Client: The target is a bacterial HD domain protein.

Target sequence: MIDLLRAFFIAARAHKGQRDKGGKPYIFHPLNVSLNVKGKDEKIVALLHDVIEDTSYTIDDLKFLTEDQREALLLLTHDKDKPYMTYIEAIKKNKIASRVKLADLDQNMKLKRLKTVTEKDLERLEKYKRAKDLLIEGLVKNE

Starting minibinder: MSEEERLLELARRRAFRVWFGGGDEADTEEEVAAAVAASSDEDKRRFEMLIALAGRLIRQVLNQ

Folding the sequences together gives this model.
């Protein structure tokens, strides 16, 4: 419980002043991803999954994480200079990262479905669907 | 008090120092109070929102 709350308030502080595409405080996204995963490790990693990618925070700011949580978080941190599907293939190898990314994709796809859809939005949804299918396949085979 | 209420109080104490004063360590109560007094009404409202959201996390974990 303590690490879960610590992760939440660190994420809230790190994302302070950031907003999603709908103008809402960004903290709602990692919170919603966390609420849609079941495991404690997955909930902690979900709360923090954009912190390294989207803020000035580094992995060294998050020393309370277990080794398994740290590994999953680093996999979920996308290097934008690398192909998206390369990033997804790396995530596929880790159960915690896969479960968090599936919940992340589900959140991103729901928000897009409720708004006016552009051609760019359709391209992102197809990419997300392909990524989701790949991750589901990996979890089924590794169970 | 219930376990949920106790965990919400702990969450509030920890969040307070992180949001307004920069953490759990080194800050006196006077330093924290000064930071709160200097903060905007928006920052104070967001703190209360964050506490309510922490409550959602706590309730979900306690009910699983």
């Amino acid at each position: 419980m303590i690490d879960l709350l610590r992760a939440f308030f660190i994420a809230a502080r790190a994302h302070k002043g950031q907003r999603d595409k709908g103008g809402k405080p960004y903290i709602f996204h990692p919170l919603n991803v966390s609420l849609n995963v079941k495991g404690k490790d997955e909930k902690i990693v979900a709360l923090l999954h954009d912190v390294i990618e989207d803020t000035s925070y580094t992995i060294d700011d998050l020393k309370f994480l277990t080794e398994d949580q740290r590994e999953a978080l680093l996999l979920l941190t996308h290097d934008k200079d690398k192909p998206y599907m390369t990033y997804i293939e790396a995530i596929k190898k880790n159960k915690i990262a896969s479960r968090v990314k599936l919940a992340d994709l589900d959140q991103n796809m729901k928000l897009k479905r409720l708004k006016t859809v552009t051609e760019k939005d359709l391209e992102r949804l197809e990419k997300y669907k392909r990524a989701k299918d790949l991750l589901i396949e990996g979890l089924v085979k590794n169970e | 008090m219930s376990e949920e209420e106790r965990l919400l109080e702990l969450a509030r104490r920890r969040a307070f120092r992180v949001w307004f004063g920069g953490g759990d360590e080194a800050d006196t109560e006077e330093e924290v109070a000064a930071a709160v007094a200097a903060s905007s009404d928006e920052d104070k409202r967001r703190f209360e929102m964050l506490i309510a959201l922490a409550g959602r996390l706590i309730r979900q974990v306690l009910n699983q």

Consultant: All structures and outcomes here are computed predictions, not measurements.

Client: The binder's Arg14, in helix 1, sits near the target's Arg6. I'm tempted to drop R14E. Would I miss a better binder?

Consultant: Yes, keep it; it is predicted to bind better. Glu14 forms a salt bridge with target Arg6 and rests against Ile2 and Phe9. Turning repulsion into attraction probably explains the gain. This mutant becomes the parent sequence.

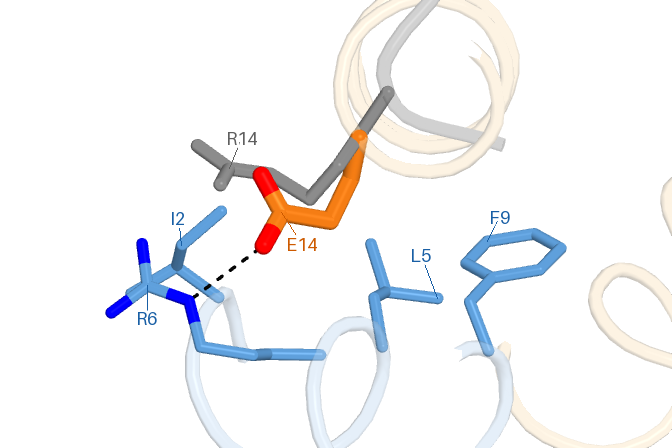
R14E beside target Ile2, Leu5, Arg6 and Phe9, with the old side chain gray, the new one orange and target residues blue. Dashes in these pictures mark polar contacts in a single prediction; the text follows the consensus of the predictions, so the two can differ.

Client: Binder Leu53, in helix 3, nestles against target Phe8, Phe28 and Leu31. Evaluate L53V: better binder, worse or equivalent?

Consultant: A far worse binder, by prediction. No reliable bound arrangement emerges, so there are no new contacts to read. Valine is shorter and less comfortable in a helix, and may fail to reach this hydrophobic patch. Leu53 stays.

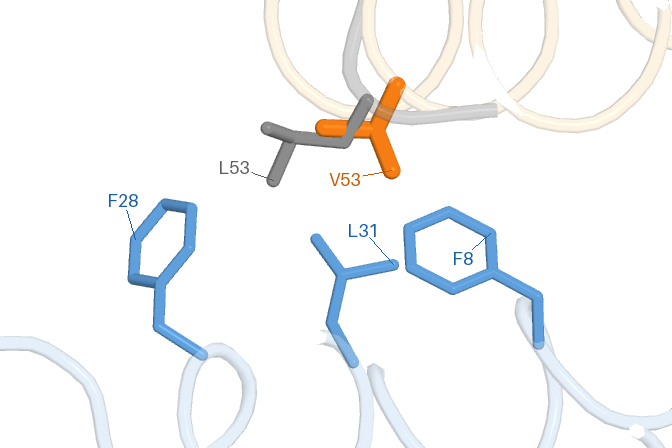
L53V with target Phe8, Phe28 and Leu31.

Client: Binder Ala11 touches target Leu5 and Phe9, and binder Ala54 touches Phe8 and Phe9. Rate A11M with A54I: helps, hurts or neutral?

Consultant: Neutral, as modelled, so neither is kept. Met11 adds target Phe8, while Ile54 retains only Phe8. The binder shifts, gaining backbone hydrogen bonds to target Lys16 but losing contacts with Ile2. The gains and losses may cancel.

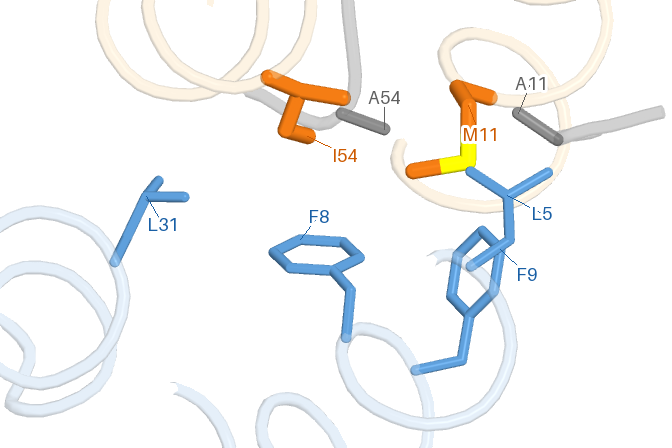
A11M and A54I with target Leu5, Phe8, Phe9 and Leu31.

Client: In binder helix 1, Leu7 meets target Met1 and Ala15 meets target Phe9. Does L7F with A15W impair binding?

Consultant: Yes, predicted binding is severely impaired, and the parent sequence stands. Phe7 now lies against target Leu5 and Phe8, and Trp15 against Phe8, Phe9, Ala12 and Ile27. The binder moves, and its Leu10, Ala11 and Glu14 give up contacts. The large rings may push helix 1 out of place, though I can't separate their effects.

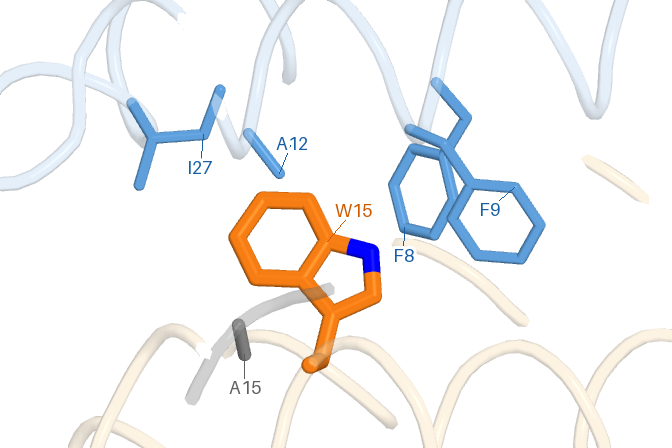
A15W with target Phe8, Phe9, Ala12 and Ile27, the old binder overlaid on the new pose.

Client: Binder Glu14 pairs with target Arg6, binder Arg17 sits near that same charge, and binder Leu50 covers target Phe8, Phe9 and Ala12. How would you describe the impact of E14Y, R17A and L50E?

Consultant: Strongly negative in the prediction, with no trustworthy complex, so none carries forward. Losing the salt bridge and putting a carboxylate on a hydrophobic surface are both plausible causes.

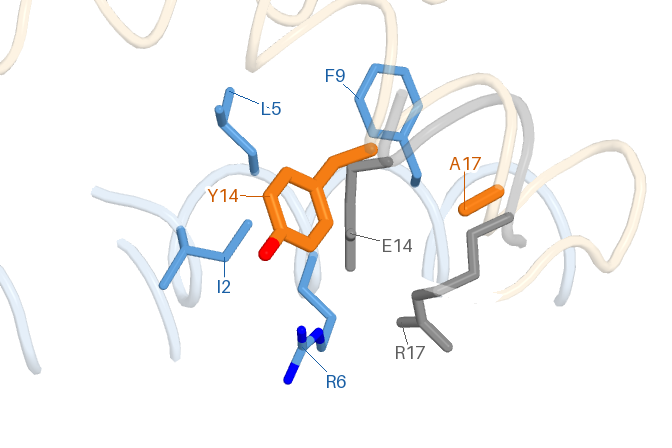
E14Y and R17A laid onto the earlier design's pose, with target Ile2, Leu5, Arg6 and Phe9.

Client: Back to binder Ala11, next to target Leu5 and Phe9. Would dropping A11R mean missing a better binder?

Consultant: No, drop it; predicted binding declines. Arg11 keeps only target Leu5, which binder Leu10 no longer reaches, although binder Asp43 gains a salt bridge to target Lys16. Since methionine is tolerated here alongside A54I, charge seems a likelier problem than size alone.

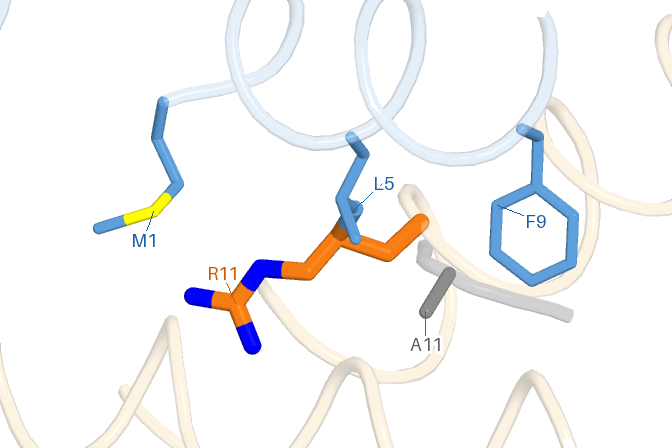
A11R with target Met1, Leu5 and Phe9.

Client: Binder Ala15 touches target Phe9, while binder Gln60 hydrogen-bonds to target Lys43 and the backbone of Leu35. Is A15G with Q60N better, worse or equivalent?

Consultant: Far better, as computed, and both join the parent sequence. Gly15 only grazes target Phe9, and Asn60 keeps both hydrogen bonds with a shorter side chain. Binder Asp43 pairs with target Lys16, and binder Arg46 reaches target Pro25. Smaller residues may let the helices settle more favorably, but neither swap can take the credit alone.

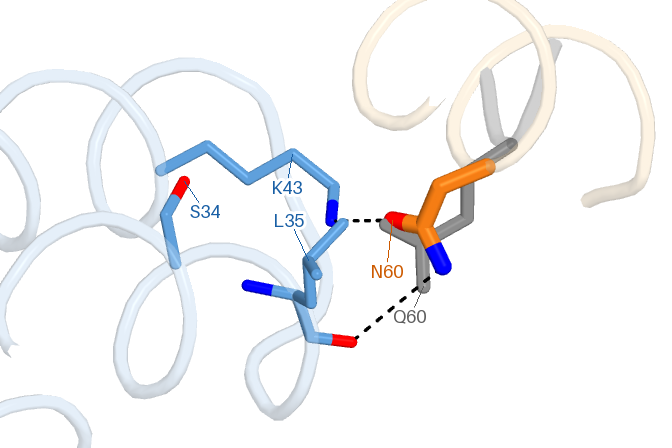
Q60N with target Ser34, Leu35 and Lys43.

Client: Binder Val18 leans on target Phe9 and Ile10. Does V18I help, hurt or come out neutral?

Consultant: It is predicted to be neutral, so the parent sequence is unchanged. Ile18 adds contact with target Arg6, while binder Glu14 trades its packing against Arg6 for Ile2. That looks like an even exchange.

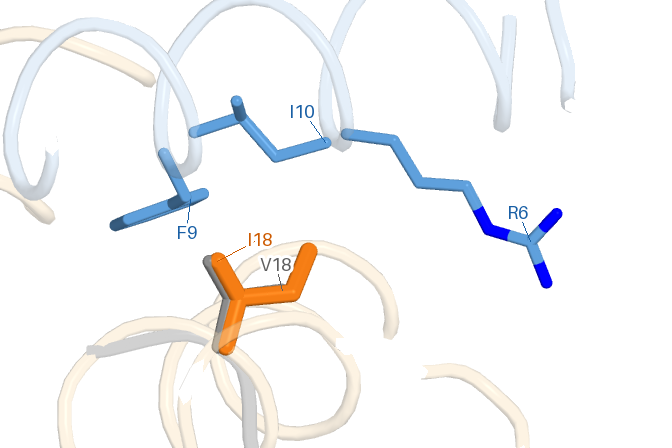
V18I with target Arg6, Phe9 and Ile10.

Client: On the binder, Leu10 touches target Ile2 and Leu5, Leu53 touches target Phe8, Phe28 and Leu31, and Leu57 touches target Leu4 and Phe8. Do L10Y, L53F and L57M together impair binding?

Consultant: Yes, modelled binding falls sharply, so the leucines stay. All three replacements keep those partners, and Tyr10 adds a hydrogen bond to target Arg6, so their contacts don't explain the drop. Binder Asn60 does lose its bond to the target's Leu35 backbone, perhaps because the new shapes disturb the fit.

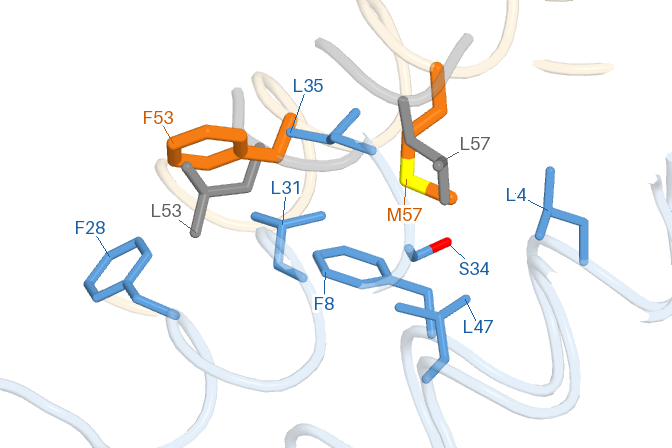
L57M and L53F with target Leu4, Phe8, Phe28, Leu31, Ser34, Leu35 and Leu47.

Client: Binder Gly15 hardly reaches target Phe9. How would you describe the impact of G15L?

Consultant: Negative, most likely, going by the prediction. Leu15 contacts target Phe8 and Phe9, but binder Phe47 and Leu50 lose Phe9, and binder Asp43 loses its salt bridge. A large residue here probably crowds out helix 3, which also fits the poor showing of the tryptophan mutant. Gly15 stays.

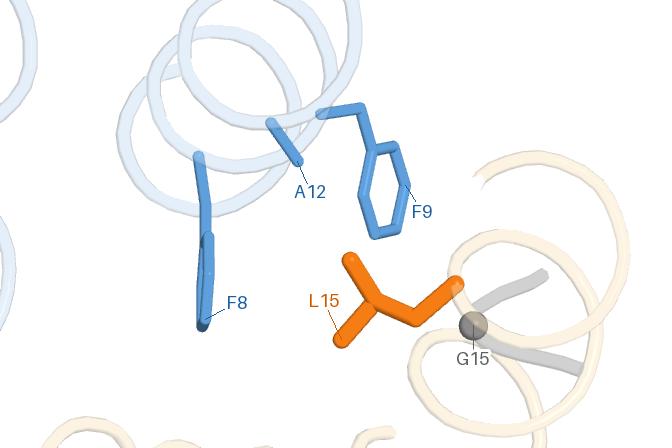
G15L with target Phe8, Phe9 and Ala12, the old binder overlaid on the new pose.

Client: Binder Val18 touches target Phe9 and Ile10, binder Gly21 has no lasting contact, and binder Ile51 touches target Phe9. I'm tempted to drop the mutant with V18I, G21A and I51M. Would I miss a better binder?

Consultant: Yes, keep it; it is expected to bind better and becomes the parent sequence. Ile18 adds target Arg6 and a backbone hydrogen bond to Arg13. Ala21 just brushes target Arg13, Met51 brushes target Phe9, and binder Gln64 gains target Lys38. V18I alone is neutral, so the gain seems to need at least one of the others. Alanine may steady the end of helix 1.

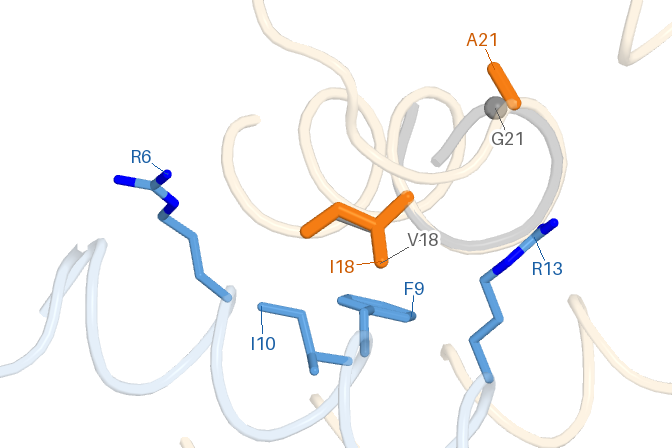
V18I and G21A with target Arg6, Phe9, Ile10 and Arg13.

Client: Binder Leu10 lies against target Ile2 and Leu5. Evaluate L10K: better, worse or equivalent?

Consultant: Equivalent, as predicted, and it isn't carried forward. Lys10 makes only a glancing contact with target Leu5, which suggests that the packing at this position contributes little.

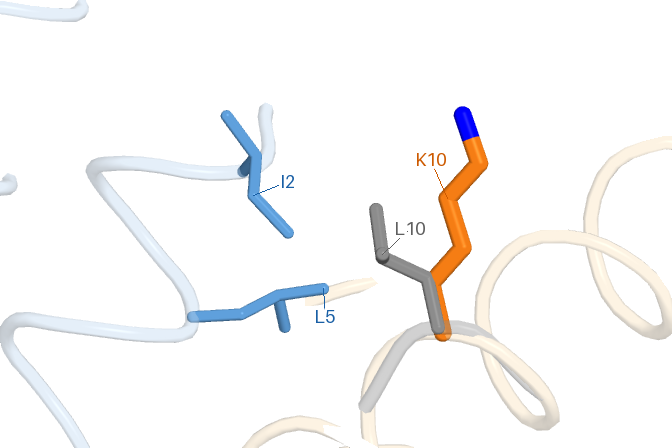
L10K with target Ile2 and Leu5.

Client: Binder Phe20 and Ala21 skim target Arg13, and Glu25, in a binder loop, forms a salt bridge with target Arg6. How do you rate F20I, A21K and E25D together?

Consultant: They hurt predicted binding and are set aside. None of the new residues holds a consistent contact. Aspartate may be too short to reach target Arg6, and lysine may be unwelcome near Arg13, but the mutant doesn't distinguish these causes.

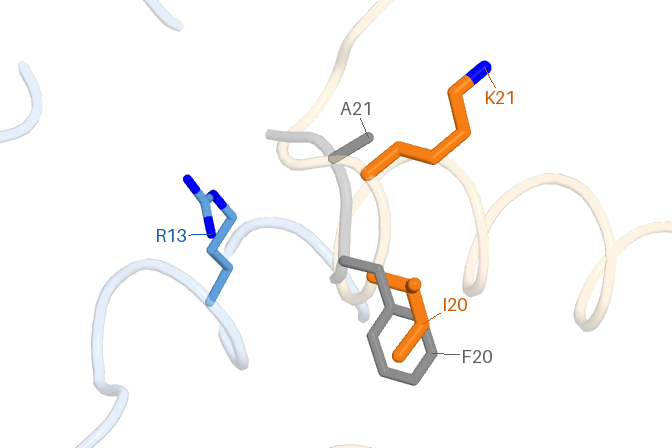
F20I and A21K with target Arg13.

Client: In binder helix 3, Leu50 covers target Phe8, Phe9 and Ala12, Arg56 grazes target Leu31 and Leu35, and Asn60 touches target Leu35 and hydrogen-bonds to Lys43. Do L50A, R56P and N60R impair binding?

Consultant: Yes, heavily, according to the prediction, so the parent sequence stands. Ala50 retains only target Phe8, and Pro56 scarcely meets target Leu35. Arg60 bonds to that leucine's backbone but loses Lys43. Lost hydrophobic cover, a proline within a helix and a positive charge near the target's lysine could each contribute.

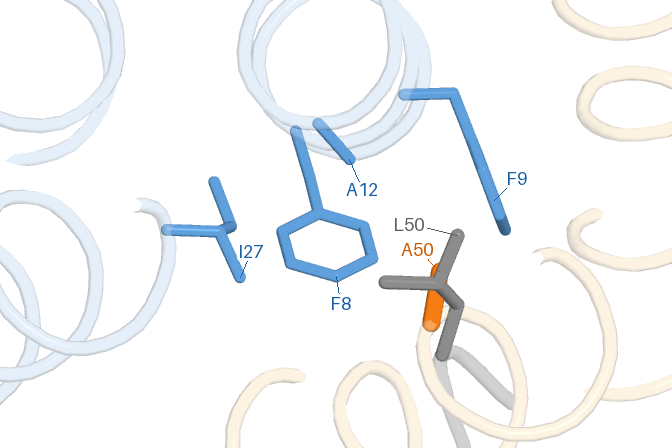
L50A with target Phe8, Phe9, Ala12 and Ile27.

Client: Binder Ile18 contacts target Arg6, Phe9 and Ile10, with a backbone hydrogen bond to Arg13. What is the impact of I18M?

Consultant: Most likely negative, as computed. Met18 keeps the same side-chain neighbors but loses the hydrogen bond. Valine and isoleucine both serve here, so a compact, branched side chain may seat better than a flexible one. Ile18 stays.

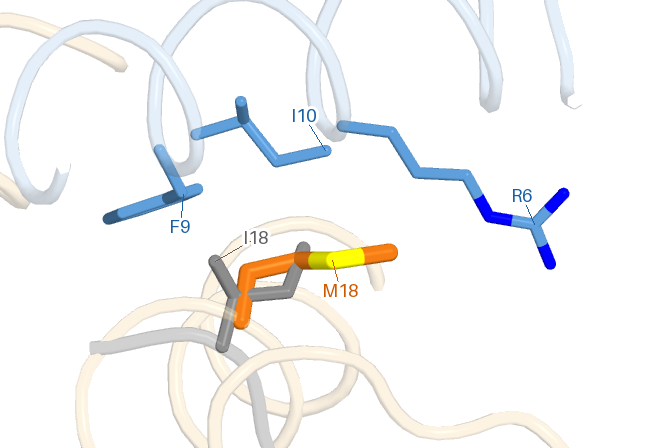
I18M with target Arg6, Phe9 and Ile10.

Client: Binder Leu7 touches target Met1, and binder Arg46 sits near the like charge of target Arg19. If I drop L7N with R46F, do I miss a better binder?

Consultant: No, it is predicted to bind about the same, so neither swap is kept. Asn7 still meets target Met1, while Phe46 removes the charge pairing and rests on target Pro25. Both positions may be tolerant, or the effects may offset each other.

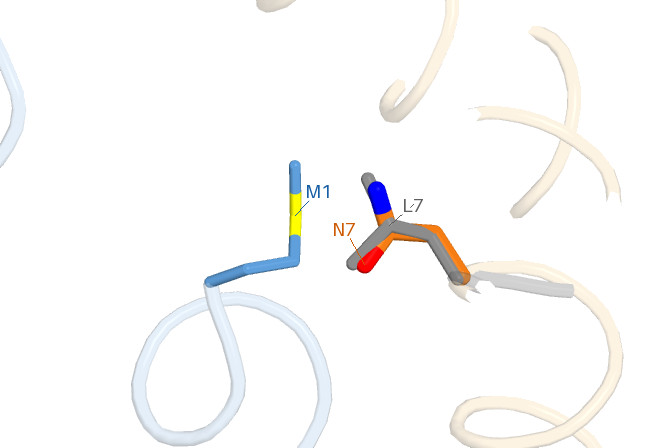
L7N with target Met1.

Client: Which design comes out best overall?

Consultant: The one carrying R14E, A15G, V18I, G21A, I51M and Q60N. It is predicted to bind far better than the start, with a confidently modelled interface.

Its sequence: MSEEERLLELARREGFRIWFAGGDEADTEEEVAAAVAASSDEDKRRFEMLMALAGRLIRNVLNQ

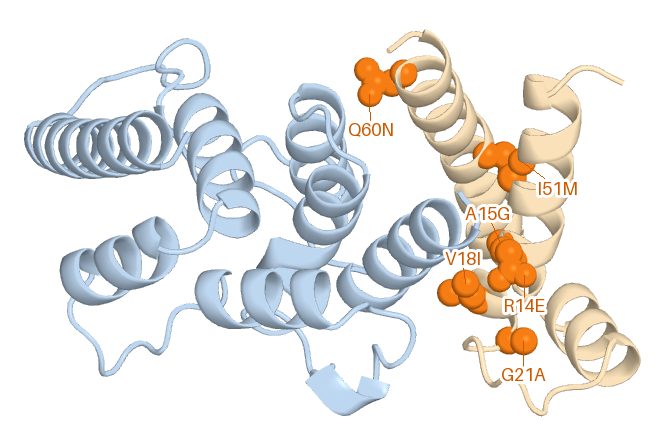
The whole final complex, with the target pale blue, the binder pale orange and side chains that differ from the start as orange spheres.

Client: So what does this target want from a binder?

Consultant: The predictions favor two helices covering the hydrophobic surface around target Phe8 and Phe9. Binder Leu50, Leu53 and Leu57 form the center, supported by Phe47 and Ala54, though only Leu53 is backed by a single swap. In binder helix 1, they favor a tiny residue at 15, an uncharged one at 11 and a branched hydrophobic one at 18, with Trp19 lying against target Ala12, Arg13 and Lys16.

Around that center, they favor partners for the target's positive charges: binder Glu14 and Glu25 near target Arg6, binder Asp43 at target Lys16, and a neutral amide at binder position 60 for target Lys43. Binder positions 7, 10 and 46 look more forgiving.

They argue against arginine at binder positions 11 and 14, bulk at 15, methionine at 18 and valine at 53. Less certainly, because the swaps come in groups, they also disfavor a charged or shortened residue at 50 and proline in helix 3. Extra contacts from a larger side chain are no sure gain when neighboring residues lose theirs.